Mutating a nanobody against a cytochrome c biogenesis protein

The target is a cytochrome c-type biogenesis protein H Ig-like domain-containing protein from Nitrosomonadaceae, possibly just one domain of it: MNPFTAAANPTSGTLSGTVTLSASIAGKASPEDTLFIFARSTEGPPMPRAITVKKVKDLPVSFLLTDGMGARPDLKISNVPQLIITARISKSGKAMPESGDLQGLSQKVKPGDKDISIVIDQQIP

Our starting binder is a 116-residue nanobody: QVQLQESGGGLVQAGGSLRLSCVASGRSIRGMANVWFRQAPGKERKFVAAIDVEGTYYAESVKGRFTISRDNAKNTVHLQMNSLKPEDTAVYYCHSFDMDTLENYWGKGTQVTVSS

Predicted starting complex, target first:
Amino acid sequence: MNPFTAAANPTSGTLSGTVTLSASIAGKASPEDTLFIFARSTEGPPMPRAITVKKVKDLPVSFLLTDGMGARPDLKISNVPQLIITARISKSGKAMPESGDLQGLSQKVKPGDKDISIVIDQQIP
Amino acid sequence: QVQLQESGGGLVQAGGSLRLSCVASGRSIRGMANVWFRQAPGKERKFVAAIDVEGTYYAESVKGRFTISRDNAKNTVHLQMNSLKPEDTAVYYCHSFDMDTLENYWGKGTQVTVSS
């Protein structure tokens, strides 16, 4: 019997966790405002590897980002070593950041990370 | 609908410079991610540089040599390529991504050939 086993696949095409809204900034958001949650690689093209859309009224909200939810089929969570997730509340409904929008960023995460906590606690100047 | 047209490619000796331009028509590229990719014969298309409202981004192989810029008034993206090397030889493609619609637009490409 060969005692060597193949290493477990350390990556998956997912990132999951929760987004919360800081009490100190919550008064600046309306329930029907659009909430974007998107992951970008720390290196390479800045287009999202996954993006999903919620509403402020869904907060606090769980998210699941997967391969195939990105800007292009070749831009995957699973094919980069590190990502940052942004949660952004948009007044205009546009994903592009504008003055007055609210956001929070995750720490650096890797493909397959779970229980990622993102707090929306910044207002874009 | 956005249409992208590249120009500025050509033949240049190693160590030389070229400036690529990508003119967009149809609607404003303000707020989009604008990207240069390149593809050498028989190779996959590779990221070179990008610009969006949050900043500029470069592949490690081109940092310090290439500079991306955008002129929103002319709806144009530029790639200044300095200290060119034979390994920079490729077709360079302009690409625009609209995060609001998730639409991708591509130019037809411009050939850059760097001779030793």
């Amino acid at each position: 019997m060969n005692p060597f086993t193949a290493a477990a696949n350390p990556t998956s095409g997912t990132l999951s966790g929760t987004v919360t809204l800081s009490a100190s900034i919550a008064g600046k958001a309306s329930p029907e405002d659009t909430l974007f949650i998107f992951a970008r690689s720390t290196e390479g093209p800045p287009m999202p590897r996954a993006i999903t859309v919620k509403k402020v009224k869904d907060l606090p909200v769980s998210f699941l980002l997967t391969d195939g939810m990105g800007a292009r089929p070749d831009l995957k969570i699973s094919n980069v070593p590190q990502l940052i997730i942004t949660a952004r509340i948009s007044k205009s409904g546009k994903a592009m950041p504008e003055s007055g929008d609210l956001q929070g960023l995750s720490q650096k995460v890797k493909p397959g990370d779970k229980d990622i906590s993102i707090v929306i606690d910044q207002q874009i100047p | 609908q956005v249409q992208l047209q590249e120009s500025g490619g050509g033949l240049v000796q190693a160590g030389g410079s070229l400036r690529l331009s990508c003119v967009a028509s149809g609607r404003s590229i303000r707020g989009m991610a604008n990207v240069w990719f390149r593809q050498a014969p028989g190779k996959e298309r590779k990221f070179v540089a990008a610009i969006d409202v949050e900043g500029t981004y470069y592949a490690e192989s081109v940092k310090g040599r290439f500079t991306i810029s955008r002129d929103n008034a002319k709806n144009t993206v530029h790639l200044q390529m300095n200290s060119l090397k034979p390994e920079d030889t490729a077709v360079y493609y302009c690409h625009s991504f609209d995060m609001d619609t998730l639409e991708n637009y591509w130019g037809k490409g411009t050939q850059v050939t760097v001779s030793s």

Numbering runs sequentially along each chain, without an antibody scheme. All structures and binding effects here are computed, and none has been tested experimentally.

Let's look at the site, which is mostly loops. The target's greasy stretch from G44 to P48 meets binder residues A33, V35, F47, A50, Y57 and F97. Its K94 to P97 loop meets CDR2 and CDR3, while its R40 and R88 form salt bridges with binder E54. Target A71 and R72 lie against the end of CDR3. Each variant is made from the best design so far, the incumbent.

1. Within the binder, Y57A greatly decreases predicted affinity. This CDR2 tyrosine rests on target P46, whereas alanine only grazes G44. Aromatic rings suit proline surfaces, so losing that cover is a plausible cost.

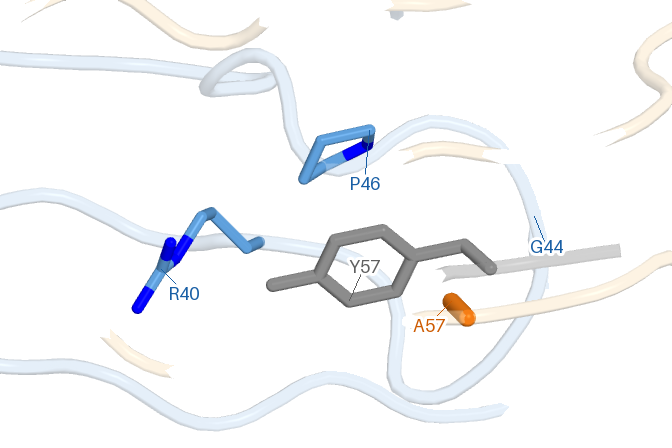
Y57A near target R40, G44 and P46, with the old side chain gray, the new one orange and target residues blue. These views use one predicted model apiece and draw its polar contacts as dashes; the text counts only contacts that most of the models share.

2. All told, the F97W/N104G variant is predicted to bind more weakly. In CDR3, tryptophan keeps phenylalanine's contacts with target M47, P48 and A71, but glycine gives up a hydrogen bond to the A71 backbone and contact with R72. Binder W106 also leaves R72, though D52 gains a salt bridge to target R40. We might suspect the glycine, but the mutations aren't separated.

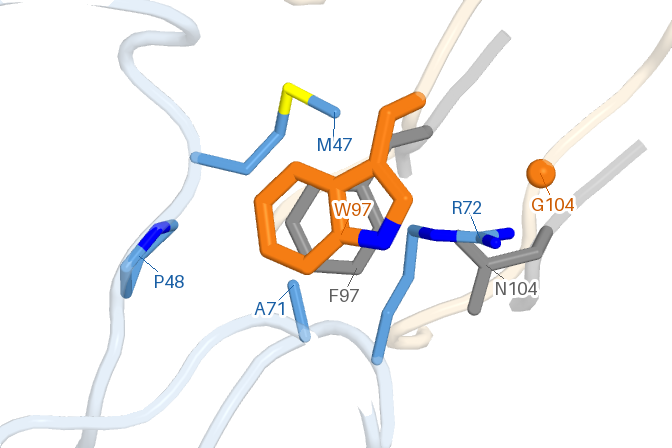
F97W/N104G with target M47, P48, A71 and R72.

3. Relative to the incumbent, A50V makes the modeled interaction much weaker. The CDR2 alanine sits against target P46, and with valine the binder cannot be placed reliably. There is probably little room for a larger side chain.

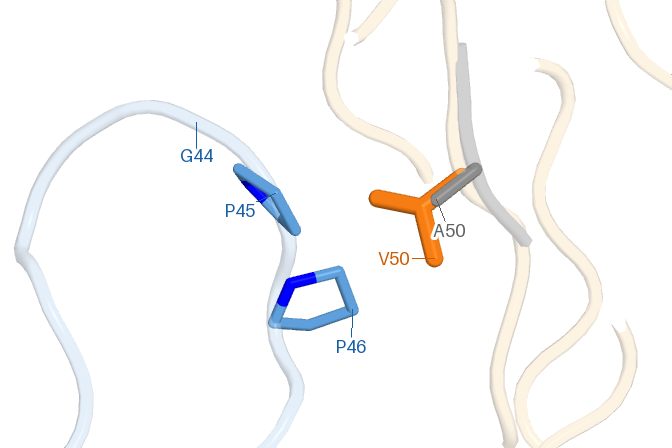
A50V laid onto the earlier design's pose, beside target G44, P45 and P46.

4. Basically, A50E/D52N/F97M pushes predicted binding sharply downward. It puts a charge where alanine meets target P46, neutralizes a CDR2 aspartate near R40, and removes the ring against M47 and P48. Any of these could hurt, and we have no dependable structure to decide among them.

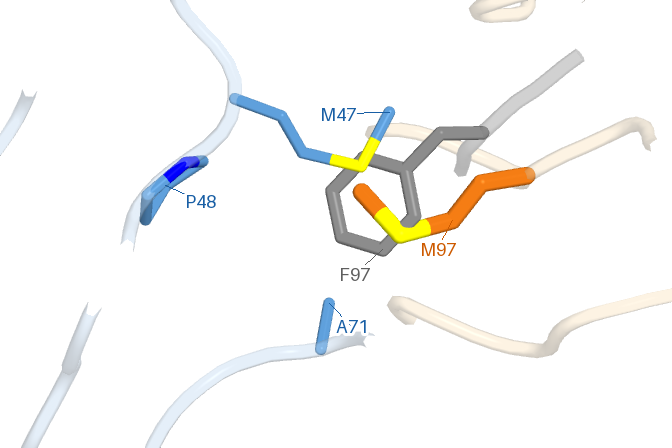
F97M with target M47, P48 and A71.

5. Y57G/N104S seems, in the prediction, to hurt binding badly. The ring on target P46 goes, as does the amide that bonds to the A71 backbone. The resulting geometry is uncertain, but the outcome agrees with Y57A.

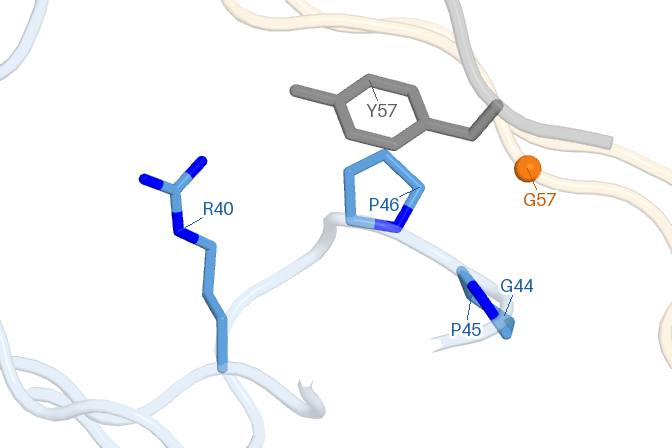
Y57G with target R40, G44, P45 and P46.

6. Carrying F97K, the binder is expected to interact far more weakly than the incumbent. No convincing bound arrangement emerges. The phenylalanine lies on nonpolar target M47, P48 and A71, where burying a charge is likely expensive.

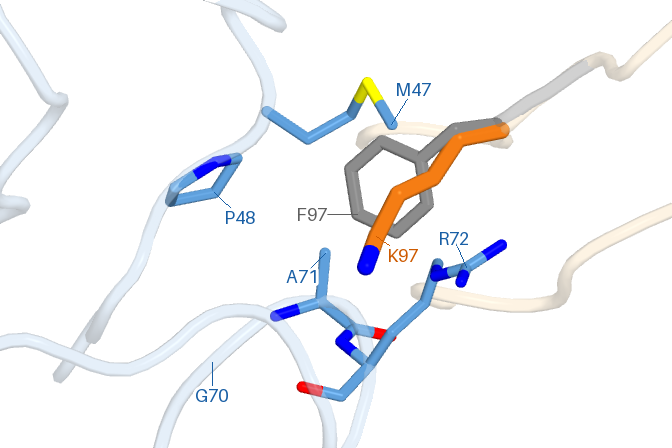
F97K superimposed on the earlier pose, near target M47, P48, A71 and R72.

7. The G31I/V35Y/D52Q change greatly decreases the binder's computed affinity. In the incumbent's CDR1, V35 touches target M47 and G31 skims M96, while D52 in CDR2 brushes R40 and P46. Every replacement is larger, so crowding is possible, though the model is too unsure to show it.

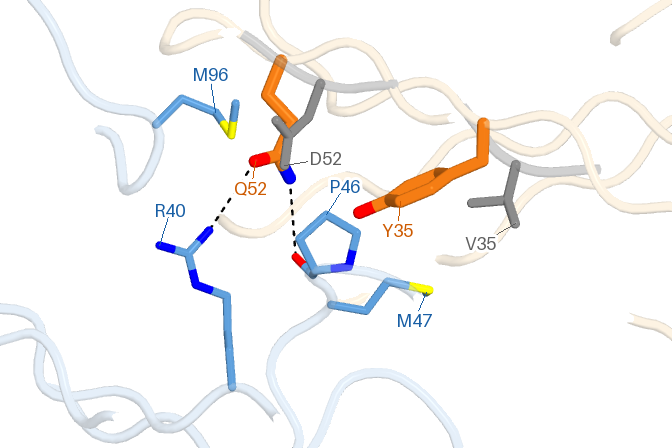
V35Y/D52Q with target R40, P46, M47 and M96.

8. Altogether, the D52N/F97L variant binds much more weakly in the model. Again we remove both the charge near target R40 and the ring on M47, and again the placement is unreliable. Staying hydrophobic at position 97 doesn't rescue this pairing, and the starting design remains the incumbent.

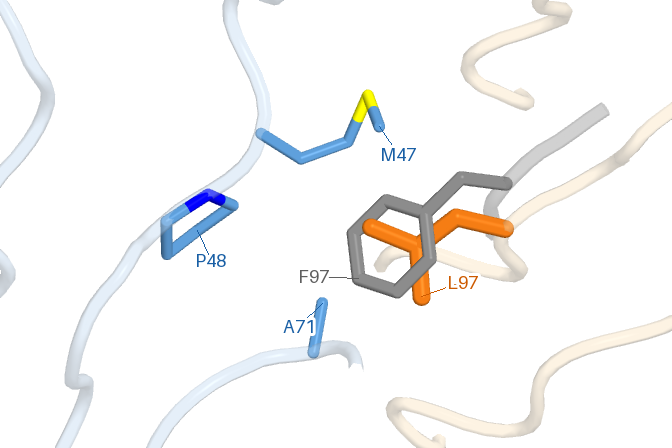
F97L with target M47, P48 and A71.

9. Relative to the incumbent, G31A/L102F makes the predicted interaction stronger. Both original residues make only glancing contact. Now alanine settles against target M96, and the CDR3 phenylalanine lies across I51, G70 and A71. Fuller nonpolar packing probably explains the gain, and we carry both mutations forward.

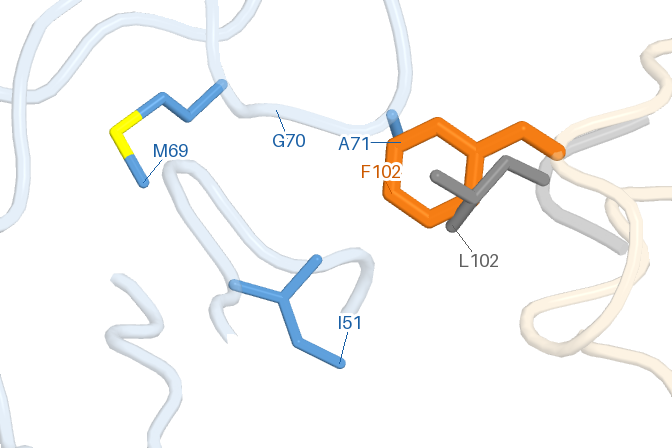
L102F with target I51, M69, G70 and A71.

10. Basically, M99F pushes modeled binding downward. The CDR3 methionine reaches target F38, P48, I51 and A95. Phenylalanine keeps only P48 and picks up M96, while binder D100 loses its packing on A95. A flexible chain may follow this surface better than a rigid ring.

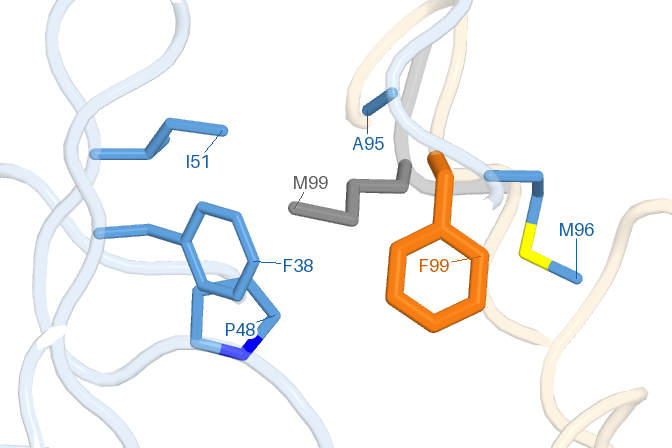
M99F among target F38, P48, I51, A95 and M96.

11. As for R30K/A33V/A50Q, it appears to hurt predicted binding severely. The original residues skim target M96, touch M47 and touch P46, respectively, and the variant has no trustworthy placement. Glutamine at position 50 fits our suspicion of crowding, without proving it.

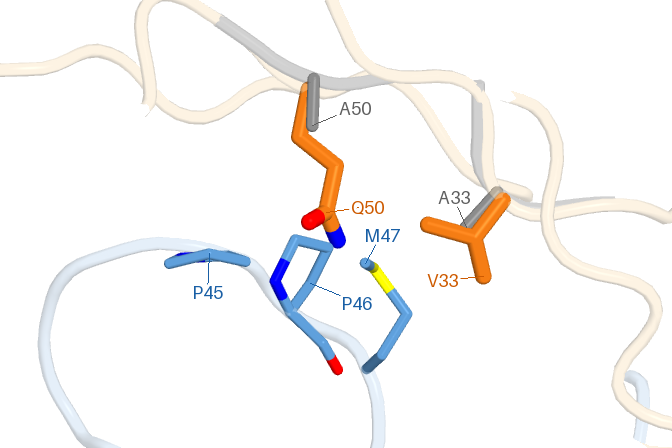
A33V/A50Q laid onto the earlier pose, with target P45, P46 and M47.

12. Carrying N104E, the binder forms a weaker predicted interaction than the incumbent. Glutamate gains a salt bridge to target R72 but cannot donate asparagine's hydrogen bond to the A71 backbone. Binder M99 also loses F38 and A95, and D100 loses A95. The charge pair apparently doesn't repay those losses.

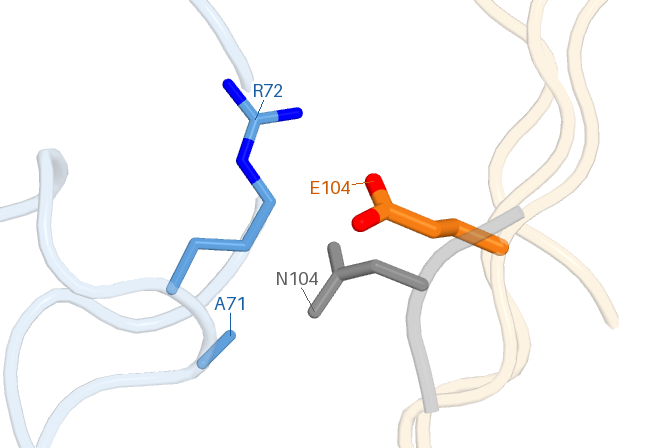
N104E beside target A71 and R72.

13. Within the binder, Y57F decreases computed affinity by a wide margin. The ring still rests on target P46, and the visible loss is elsewhere, between binder D100 and target A95. The hydroxyl seems to matter, but the contacts don't explain why.

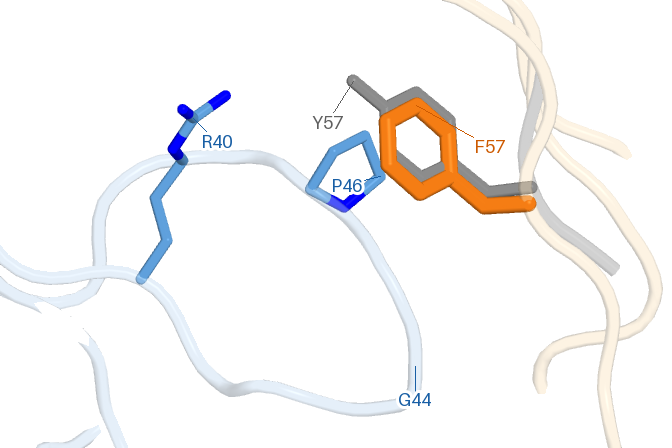
Y57F with target R40, G44 and P46.

14. All told, the Y57R variant is predicted to bind more strongly. Arginine keeps the contact with target P46 and adds hydrogen bonds to the backbone of S41, E43 and G44. Binder D52 gains a salt bridge to R40 and contact with P46, while E54 leaves P97. Taking alanine, glycine and phenylalanine into account, we can infer that this position favors reach with a hydrogen-bonding tip. R57 joins the incumbent.

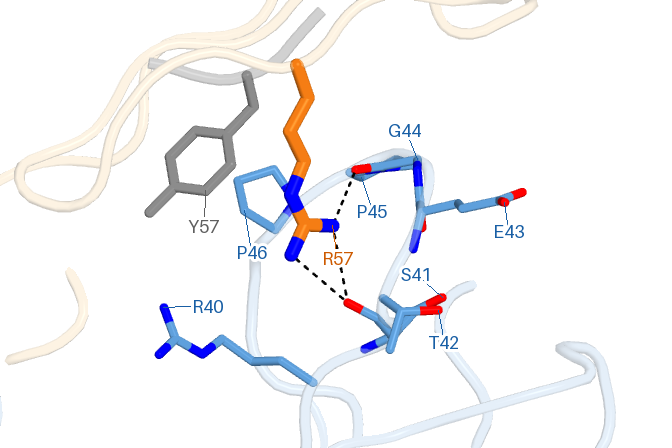
Y57R along target R40 through P46.

15. Compared with the incumbent, A33V/F97L/N104R makes the modeled interaction far weaker. Valine adds target P46 to its M47 contact, but leucine loses P48. Arginine forfeits the A71 hydrogen bond and sits near R72, probably repelling it. Binder D52 loses its recent contacts and M99 leaves F38, although E54 regains P97. We can't apportion the damage.

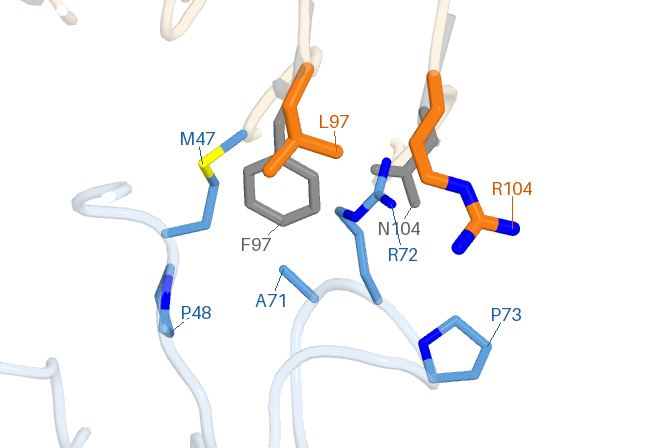
F97L/N104R with target M47, P48, A71 and R72.

16. In short, A31T/A33I/F97W pushes predicted binding upward. Threonine stays on target M96, isoleucine covers P46 as well as M47, and tryptophan keeps M47, P48 and A71. Binder E54 gains P97 and F102 gains A95, while D52 loses its R40 bridge and P46 packing, and M99 loses F38. Larger side chains may enclose target M47 better. Since F97W also appears in a losing variant, the credit stays with the set, which we keep.

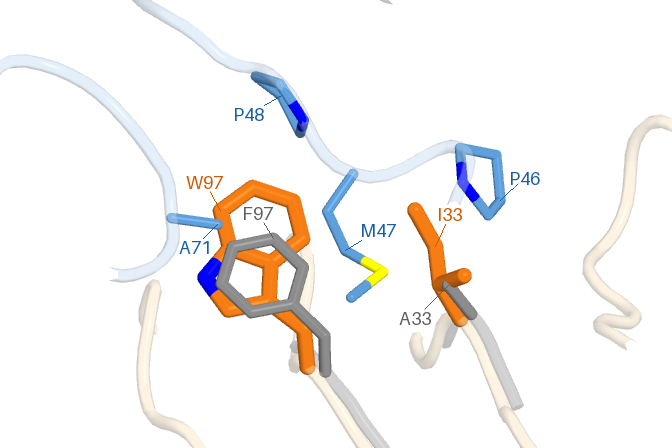
A33I/F97W around target P46, M47, P48 and A71.

17. T31N/M32I/V53L seems to hurt computed binding considerably. Asparagine only grazes target M96, as does the new isoleucine, and leucine in CDR2 keeps P97 but leaves M96. Binder F102 also loses A95. A salt bridge from binder D52 to R40 and a hydrogen bond from D100 to the A95 backbone evidently don't compensate, perhaps because M96 is less well covered.

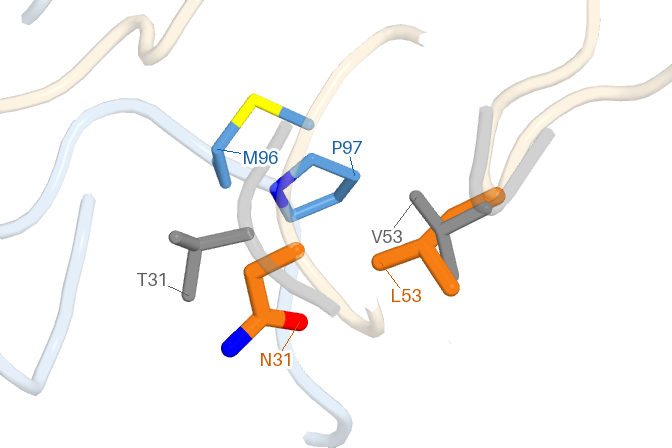
T31N/V53L beside target M96 and P97.

The best design is therefore variant 16, carrying G31T/A33I/Y57R/F97W/L102F relative to the start. It is predicted to bind far better than the starting nanobody, with a confidently modeled interface: QVQLQESGGGLVQAGGSLRLSCVASGRSIRTMINVWFRQAPGKERKFVAAIDVEGTRYAESVKGRFTISRDNAKNTVHLQMNSLKPEDTAVYYCHSWDMDTFENYWGKGTQVTVSS

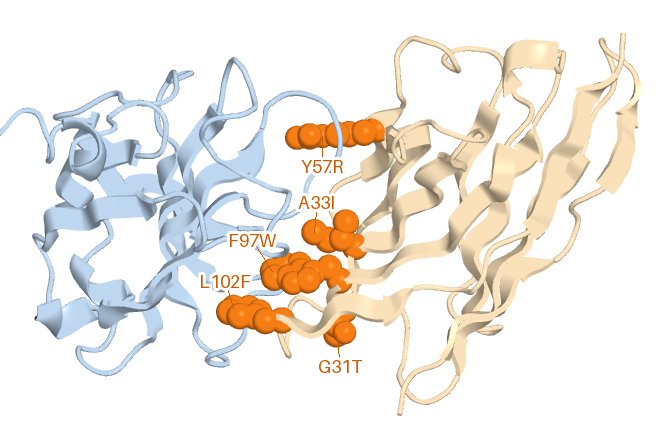
The final complex, with the target pale blue, the binder pale orange and side chains that differ from the start as orange spheres.

So what does this target want? The predictions favor nonpolar cover over its P46 to P48 stretch, with an aromatic at binder position 97, accompanied in the best design by I33 and V35, and a small alanine at 50. At 57 they favor arginine, which both rests on P46 and bonds to the loop backbone. Around that core, the best design has T31 and V53 on target M96, flexible M99 on A95 and M96, F102 on I51 and A95, and E54 paired with R40 and R88. Asparagine is preferred at 104, where it bonds to the target's A71 backbone. The same predictions argue against bulk at 50, charge at 97 or 104, a rigid ring at 99, and a short or wholly nonpolar side chain at 57.